# An antibody Fv against the RRM domain of tobacco eIF3 subunit B

The target is the RRM domain of eukaryotic translation initiation factor 3 subunit B from Nicotiana tabacum.

Target sequence: NILVVDNLPVVPKEKFEKLEGVVRKIYSQLGVIKEDGLWMPVDPETHKTLGYCFIEYNTPQEAELSKEKTHGYKLDRSHIFAVNMFDD

Starting antibody Fv, heavy and light variable domains: VH: EVQLVESGGGLVQPGGSLRLSCAASGFTFSDYLMSWVRQAPGKGPEWVANIFSDGSISHYVDSVKGRFTISRDNAKNSLYLQMNSLRAEDTAVYYCARENEKPREMDYWGQGTLVTVSS VL: DIQMTQSPSSLSASVGDRVTVTCRASEFIYEQLNWYQQKPGKAPKVLIYAADNLESGVPSRFSGSGSGTDFTLTISSLQPEDFATYYCQQALLFPSTFGQGTKLEIK

Co-folded model of the target and the binder:
Amino acid sequence: NILVVDNLPVVPKEKFEKLEGVVRKIYSQLGVIKEDGLWMPVDPETHKTLGYCFIEYNTPQEAELSKEKTHGYKLDRSHIFAVNMFDD
Amino acid sequence: EVQLVESGGGLVQPGGSLRLSCAASGFTFSDYLMSWVRQAPGKGPEWVANIFSDGSISHYVDSVKGRFTISRDNAKNSLYLQMNSLRAEDTAVYYCARENEKPREMDYWGQGTLVTVSS
Amino acid sequence: DIQMTQSPSSLSASVGDRVTVTCRASEFIYEQLNWYQQKPGKAPKVLIYAADNLESGVPSRFSGSGSGTDFTLTISSLQPEDFATYYCQQALLFPSTFGQGTKLEIK
Repeated sequence: NILVVDNLPVVPKEKFEKLEGVVRKIYSQLGVIKEDGLWMPVDPETHKTLGYCFIEYNTPQEAELSKEKTHGYKLDRSHIFAVNMFDD
Repeated sequence: EVQLVESGGGLVQPGGSLRLSCAASGFTFSDYLMSWVRQAPGKGPEWVANIFSDGSISHYVDSVKGRFTISRDNAKNSLYLQMNSLRAEDTAVYYCARENEKPREMDYWGQGTLVTVSS
Repeated sequence: DIQMTQSPSSLSASVGDRVTVTCRASEFIYEQLNWYQQKPGKAPKVLIYAADNLESGVPSRFSGSGSGTDFTLTISSLQPEDFATYYCQQALLFPSTFGQGTKLEIK
């Protein structure tokens, strides 16, 4: 029940909260994200985002629906979401 | 050709109920997110509710939450809006719209059905 | 909710003029903005999706531009059939929201 959302914008530290907030809002409309269930990794040297994030939902059904609805979503001309299940 | 035909509008008193229907044809209805959009006289459109292609999730504008219920029957290619506890401010033409998702746009709209809520 | 503000509210122009309508979002919406045309008594019809993509069947005199919060619809050479009200719509988040409209009148 974890998604990997790839092809997100790479943004500096100043824009991190805006990007994370938008991604959180989009994916919260599709299911209930677990407490601390959204991770957007940053480069420890540059503090820029790495262009992907992880999203953990309460149920696998929510994760699968979110993948179906958001894979191929075009945020802008440069960023088309690539969404896959991250299950171990 | 894609067609969306709304029906069920009419005059109703405040506090009353009405059920709108939208008959879809010319496309695979079960593949699409569907929405209701209303437009009060002299005003711009207002998105009201949507429902995902399999009926699993619906969203509502706050002003109708708890009073309106969107539903769909994919076997009948039909979309519905059950409107309860109607208020004068619900007076509008109600449109059924098909929504693309990537990117999102409402590419086909019905002709609309008029709902008038008045004493 | 993301508010959409259009400018101007109404506009008068002559056939052949270049016409520009603007739309401003209260929050950053990337390129998730659509433009619709509505003629009296008819449902809205999409013209532009995702800020600058022309819908199939829409005349090439229509174009869109912008990103983030500020967006523009342009009609390069106004025709008599372009008399209508134009609405922008943000498509990033639910509830999807429309601008209040720009009424285009031909002199």

The structures here are computed, and so is every effect on binding: these are forecasts from models, not measurements. Residues are numbered sequentially along each chain.

## CDR-H2, CDR-H3, CDR-L1 and CDR-L3 against the helices and loop

The first variant carries four mutations: heavy-chain S53N and K102R, and light-chain Y30R and F94L. In the start, heavy-chain Ser53 hydrogen-bonds to the target's Lys69. Heavy-chain Lys102 reaches the backbone of the target's Glu68 and His71 and lies along Lys69, His71, Gly72 and Tyr73. Light-chain Tyr30 covers the target's Val22 and Leu75, while light-chain Phe94 rests on Gln29 and hydrogen-bonds to it through its own backbone.

This variant is a far poorer predicted binder than the start, which remains the running best. The model finds no reliable placement for any of the four new side chains. One likely strain is the charge of Arg30 beside nonpolar Val22 and Leu75, but the mutations arrive together and none can be singled out.

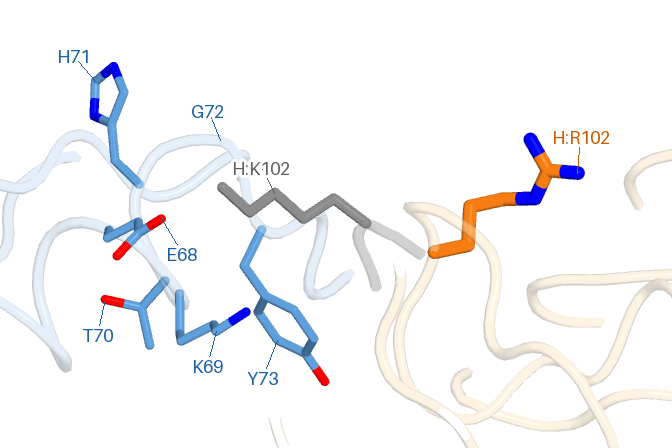
Heavy-chain K102R laid onto the earlier design's pose, with the old side chain gray, the new one orange, and the target's Glu68, Lys69, Thr70, His71, Gly72 and Tyr73 blue. Dashes in these pictures mark polar contacts in a single prediction; the discussion ignores those that don't recur across predictions.

## CDR-L2 and CDR-L3 beside Arg77 and Gln29

The next variant combines light-chain D52Y, N53K and F94Y. Asp52 forms a salt bridge with the target's Arg77, Asn53 has no lasting contact, and Phe94 sits on Gln29 as before.

It is predicted to bind better than the start, and all three mutations carry forward into a new running best. Tyr52 gives up the salt bridge but hydrogen-bonds to the target's Lys74 and stacks against Arg77. Tyr94 keeps both contacts with Gln29. Lys53 comes close to Lys74, a pairing of like charges that is unlikely to help. A tyrosine at position 52 offers both a ring and a polar group, which may suit this stretch, though the gain belongs to the set.

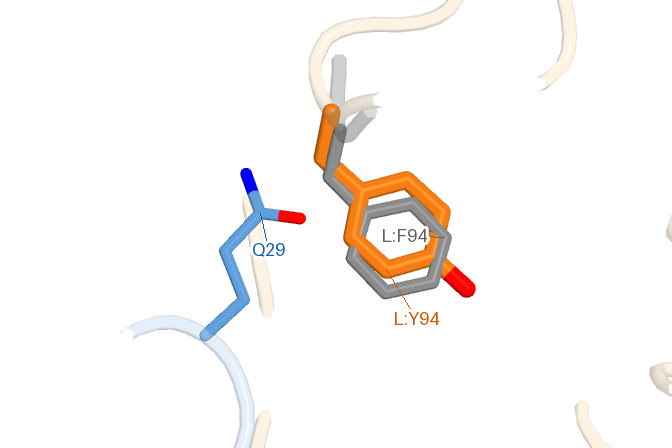
Light-chain F94Y beside the target's Gln29.

## CDR-H3 and CDR-H2 over Lys69 and Tyr73

Heavy-chain P103Q comes alone. Pro103, in CDR-H3, makes no lasting contact with the target.

Predicted affinity rises, so Gln103 joins the running best. Gln103 itself has no lasting contact either; the differences lie around it. Heavy-chain Asp54 now forms a salt bridge with the target's Lys69, although it also sits near the like-charged Glu68, and heavy-chain Ser56 touches Leu65. In exchange, heavy-chain Phe52 leaves Leu65, and heavy-chain Lys102 leaves Gly72 and Tyr73. The new salt bridge may contribute, but the contacts don't fully explain the gain.

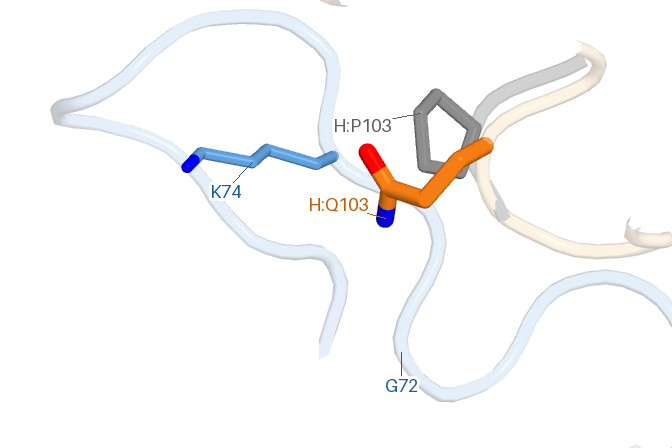
Heavy-chain P103Q near the target's Gly72 and Lys74.

Four heavy-chain mutations follow: F52Y, E99A, K102L and E105A. Phe52 lies on the target's Leu30 and Lys69, and Lys102 hydrogen-bonds to the backbone of Glu68 and His71. Glu99 and Glu105 have no lasting contacts.

This variant ranks better than the running best and replaces it, with all four mutations kept. Tyr52 holds the same two neighbors as Phe52. Leu102 loses the hydrogen bonds but settles against the target's Thr70, Gly72 and Tyr73, while the two alanines touch nothing. A nonpolar side chain plausibly suits the ring of Tyr73 better than a charged one, but the four changes are not separated.

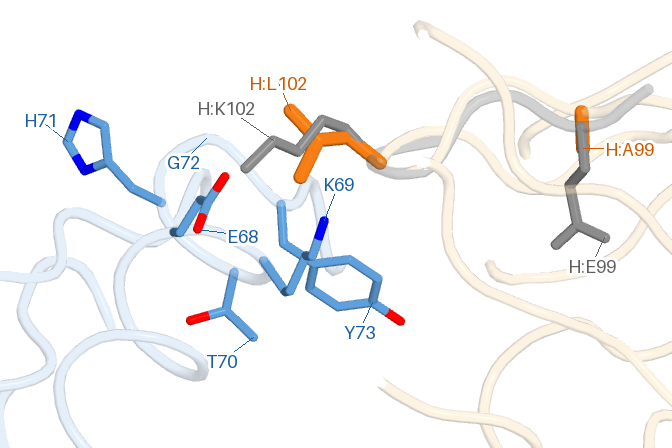
Heavy-chain K102L and E99A, with the target's Glu68, Lys69, Thr70, His71, Gly72 and Tyr73.

## Charged and aromatic contacts across both chains

The next variant takes heavy-chain D54I and R104K with light-chain E31Q and Y94S. Asp54 is bridged to the target's Lys69, and Arg104 lies on Tyr73. Light-chain Glu31 pairs backbone to backbone with the target's Leu75, touches Asp76 and Arg77, and uses its side chain for both a salt bridge to Arg77 and a hydrogen bond to that residue's backbone. Tyr94 rests on Gln29.

Predicted affinity falls sharply, and the running best stands. Ile54 finds Leu65 but abandons Lys69, and Lys104 loses Tyr73. Gln31 keeps its hydrogen bonds and its contact with Asp76, but not the salt bridge. Ser94 keeps only its backbone hydrogen bond. Elsewhere, light-chain Glu27 loses its salt bridge to the target's Lys25, while heavy-chain Gln103 gains contact with Lys74. The loss of several opposite-charge pairs is the likeliest common thread.

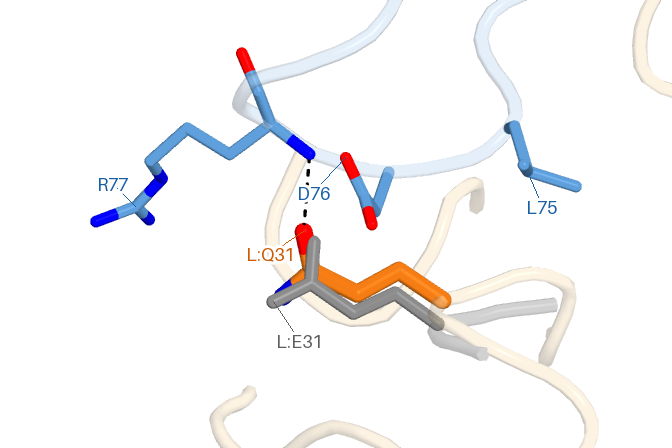
Light-chain E31Q near the target's Leu75, Asp76 and Arg77.

Light-chain F28Y is tested alone. Phe28, in CDR-L1, lies against the target's Lys18.

The variant ranks level with the running best, which is left unchanged. Tyr28 makes the same contact, as might be expected when one aromatic ring replaces another.

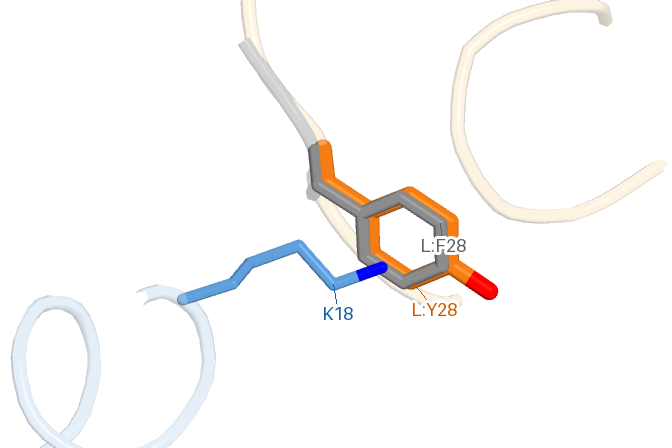
Light-chain F28Y beside the target's Lys18.

The next variant joins heavy-chain Y52L to light-chain Y30H and Y52D. Heavy-chain Tyr52 covers the target's Leu30 and Lys69. Light-chain Tyr30 covers Val22 and Leu75, and light-chain Tyr52 rests on Arg77. The last mutation restores the aspartate of the start.

It is a much poorer predicted binder than the running best, and nothing is carried forward. No trustworthy position emerges for any of the three new residues, so contacts cannot explain the drop. The loss of three tyrosines, two of them to more polar side chains, is a reasonable suspect.

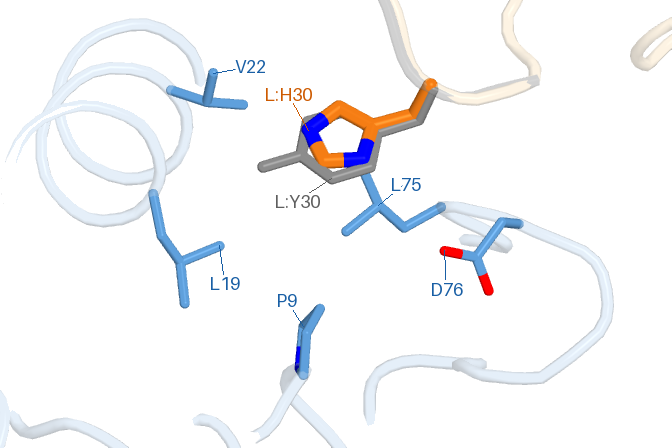
Light-chain Y30H, with the target's Pro9, Leu19, Val22, Leu75 and Asp76.

## CDR-L3 at Lys25 and Ile26

Light-chain L93K is a single mutation. Leu93 sits on the target's Lys25 and Ile26.

The variant is predicted to bind far worse, and the running best keeps its leucine. Lys93 still touches Lys25 but no longer Ile26. Light-chain Glu27 also loses its salt bridge to Lys25, and heavy-chain Arg104 loses Tyr73. Placing a positive charge beside Lys25, where a nonpolar side chain had been, probably accounts for much of this.

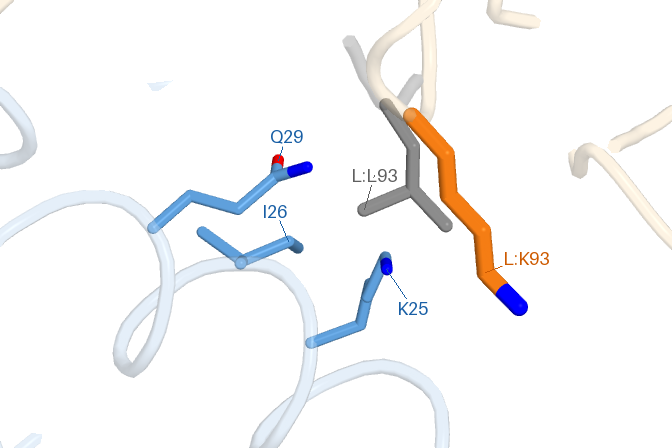
Light-chain L93K, with the target's Lys25, Ile26 and Gln29.

## CDR-L1 and CDR-L2 along the 73–77 loop

Three light-chain mutations come next: E31V, Q32V and Y52E. Glu31 holds Leu75, Asp76 and Arg77 as described. Gln32 lies on the target's Tyr73, and its side chain hydrogen-bonds to the backbone of Lys74 and Leu75. Tyr52 rests on Arg77.

Against the running best, which survives intact, this variant ranks far worse. Val31 keeps its backbone pairing with Leu75 and its contact with Asp76 but loses Arg77. Val32 makes only glancing contact with Tyr73, Lys74 and Leu75. Glu52 does gain a salt bridge to Arg77, evidently not enough to compensate. Valine's side chain cannot hydrogen-bond, which probably hurts at both CDR-L1 positions.

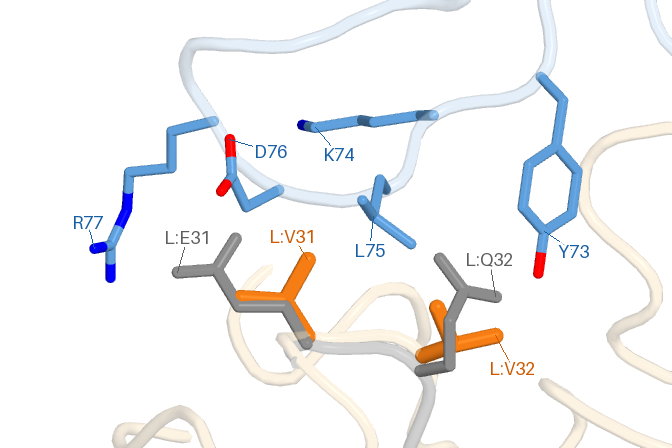
Light-chain E31V and Q32V, with the target's Tyr73, Lys74, Leu75, Asp76 and Arg77.

## CDR-H2, CDR-H3 and CDR-L1 together

The next variant holds heavy-chain D54K, S56T and E101S with light-chain Y30F. Asp54 and Glu101 both form salt bridges with the target's Lys69, Ser56 touches Leu65, and Tyr30 covers Val22 and Leu75.

Predicted affinity drops by a wide margin, leaving the running best in place. Lys54 switches to a salt bridge with Glu68, Thr56 has little hold on Leu65, and Ser101 only grazes Lys69. Phe30 keeps both of its neighbors. The likely cost is that Lys69 loses both acidic partners at once, though the share of each mutation is unknown.

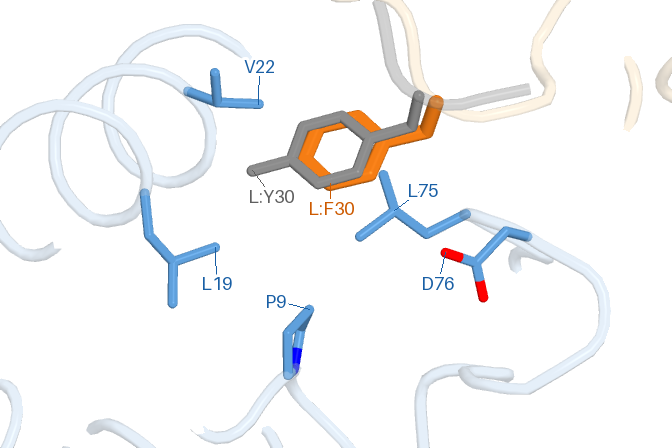
Light-chain Y30F, with the target's Pro9, Leu19, Val22, Leu75 and Asp76.

Heavy-chain L102N is then combined with light-chain Y30H, E31Q and Q32L. Leu102 rests on Thr70, Gly72 and Tyr73; the three light-chain residues hold the contacts already given.

This too is a far poorer predicted binder, and the running best does not change. Asn102 loses Thr70, while His30 still reaches Val22 and Leu75. Gln31 again lacks the salt bridge to Arg77. Leu32 touches Tyr73 and Leu75 but cannot replace the side-chain hydrogen bonds to the loop's backbone. Light-chain Leu92 gains a backbone hydrogen bond to Tyr73, and Tyr94 no longer rests on Gln29. Lost polar contacts along the loop are a plausible cause.

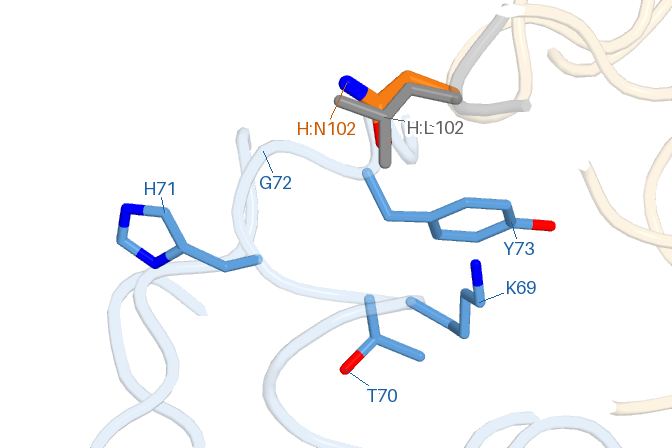
Heavy-chain L102N, with the target's Lys69, Thr70, His71, Gly72 and Tyr73.

## CDR-H3 and CDR-H2 around Tyr73 and Lys69

Heavy-chain R104P removes a side chain that lies on the target's Tyr73.

The variant scarcely differs from the running best in predicted binding, and Arg104 is retained. Pro104 has no lasting contact, which suggests that the arginine's touch on Tyr73 adds little.

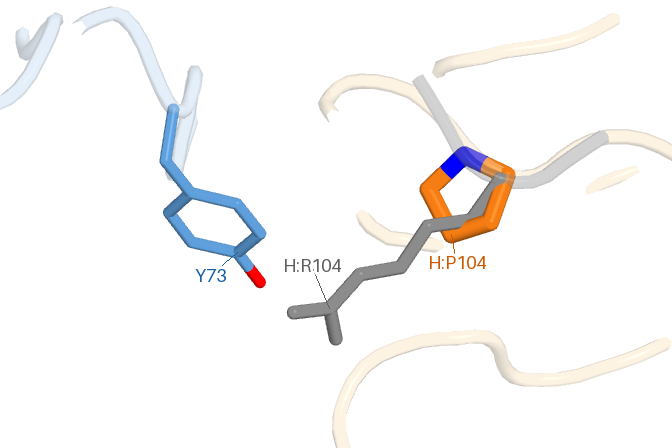
Heavy-chain R104P beside the target's Tyr73.

Four heavy-chain mutations follow: Y52H, D54S, S56R and L102E. They replace the residues that hold Leu30 and Lys69, bridge to Lys69, touch Leu65, and cover Thr70, Gly72 and Tyr73, respectively.

The variant is predicted to bind much worse, and the running best stands. His52 keeps Lys69 but loses Leu30. Ser54, Arg56 and Glu102 make only faint contacts. Losing the charge of Asp54 opposite Lys69 and the nonpolar surface of Leu102 probably both matter, but the set cannot be divided.

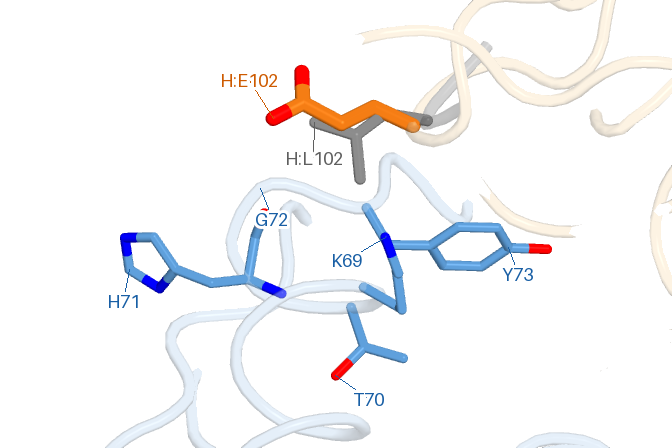
Heavy-chain L102E, with the target's Lys69, Thr70, His71, Gly72 and Tyr73.

## CDR-L3 at Gln29, then CDR-H2 with CDR-L1

Light-chain Y94R replaces the tyrosine that rests on the target's Gln29 and hydrogen-bonds to it through its backbone.

Predicted binding is essentially unchanged, so Tyr94 stays in the running best. Arg94 preserves both contacts, a likely reason for the tie. Heavy-chain Arg104 loses Tyr73 here as well.

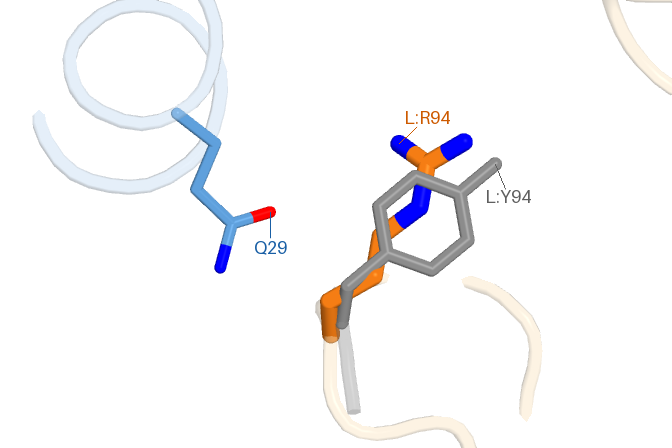
Light-chain Y94R beside the target's Gln29.

Heavy-chain Y52L and D54N are combined with light-chain Y30L and Q32N. The old residues hold Leu30 and Lys69, bridge to Lys69, cover Val22 and Leu75, and hydrogen-bond to the backbone of Lys74 and Leu75, in that order.

The variant ranks far worse than the running best and is not adopted. The model gives no dependable position for any of the four, so the contacts offer no explanation; losing the negative charge opposite Lys69 may be part of it.

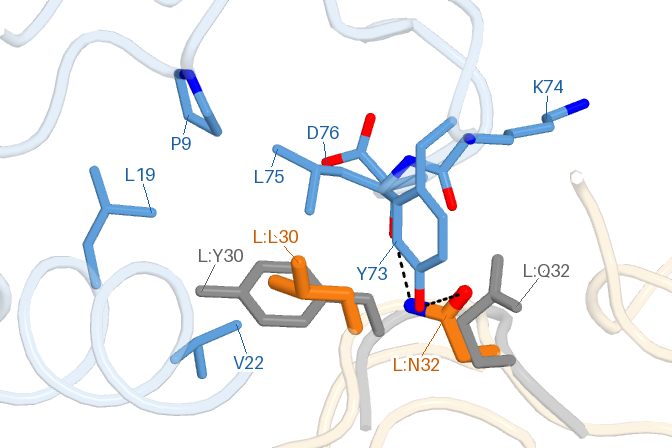
Light-chain Y30L and Q32N, with the target's Pro9, Leu19, Val22, Tyr73, Lys74, Leu75 and Asp76.

## The best design and what this target wants from a binder

The overall best is the variant that brought in heavy-chain F52Y, E99A, K102L and E105A, on top of heavy-chain P103Q and light-chain D52Y, N53K and F94Y. It is a far better predicted binder than the start.

Best design, heavy and light variable domains: VH: EVQLVESGGGLVQPGGSLRLSCAASGFTFSDYLMSWVRQAPGKGPEWVANIYSDGSISHYVDSVKGRFTISRDNAKNSLYLQMNSLRAEDTAVYYCARANELQRAMDYWGQGTLVTVSS VL: DIQMTQSPSSLSASVGDRVTVTCRASEFIYEQLNWYQQKPGKAPKVLIYAAYKLESGVPSRFSGSGSGTDFTLTISSLQPEDFATYYCQQALLYPSTFGQGTKLEIK

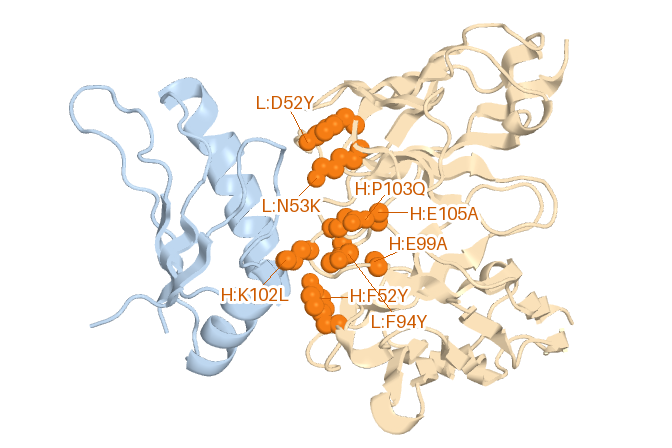
The whole final complex, with the target pale blue, the binder pale orange, and the side chains that differ from the start as orange spheres.

The predictions favor negative charge facing the target's lysines and arginine: heavy-chain Asp54 and Glu101 at Lys69, light-chain Glu27 at Lys25, and light-chain Glu31 at Arg77. Replacements at positions 54, 101 and 31 appear only in much poorer sets, so their individual weights remain open.

They also favor nonpolar or aromatic side chains on the greasier patches. The clearest case is light-chain Leu93 on Lys25 and Ile26, where lysine alone is costly. Tyrosine at heavy-chain 52 and light-chain 30, and leucine at heavy-chain 102, look suitable, but they were tested only in combinations. Light-chain 28 accepts either phenylalanine or tyrosine.

Along the 73–77 loop, light-chain Gln32 is worth keeping for its hydrogen bonds to the backbone. At light-chain 52, tyrosine appears in a better set, while aspartate and glutamate appear in poorer ones, so a salt bridge to Arg77 is no guarantee there.

Some positions are forgiving: proline at heavy-chain 104 and arginine at light-chain 94 each change little. Glutamine at heavy-chain 103 helps on its own, for reasons the contacts only partly show. What to avoid, on these predictions, is added positive charge beside Lys25, loss of the acidic partners of Lys69, and side chains at light-chain 32 that give up its hydrogen bonds to the loop.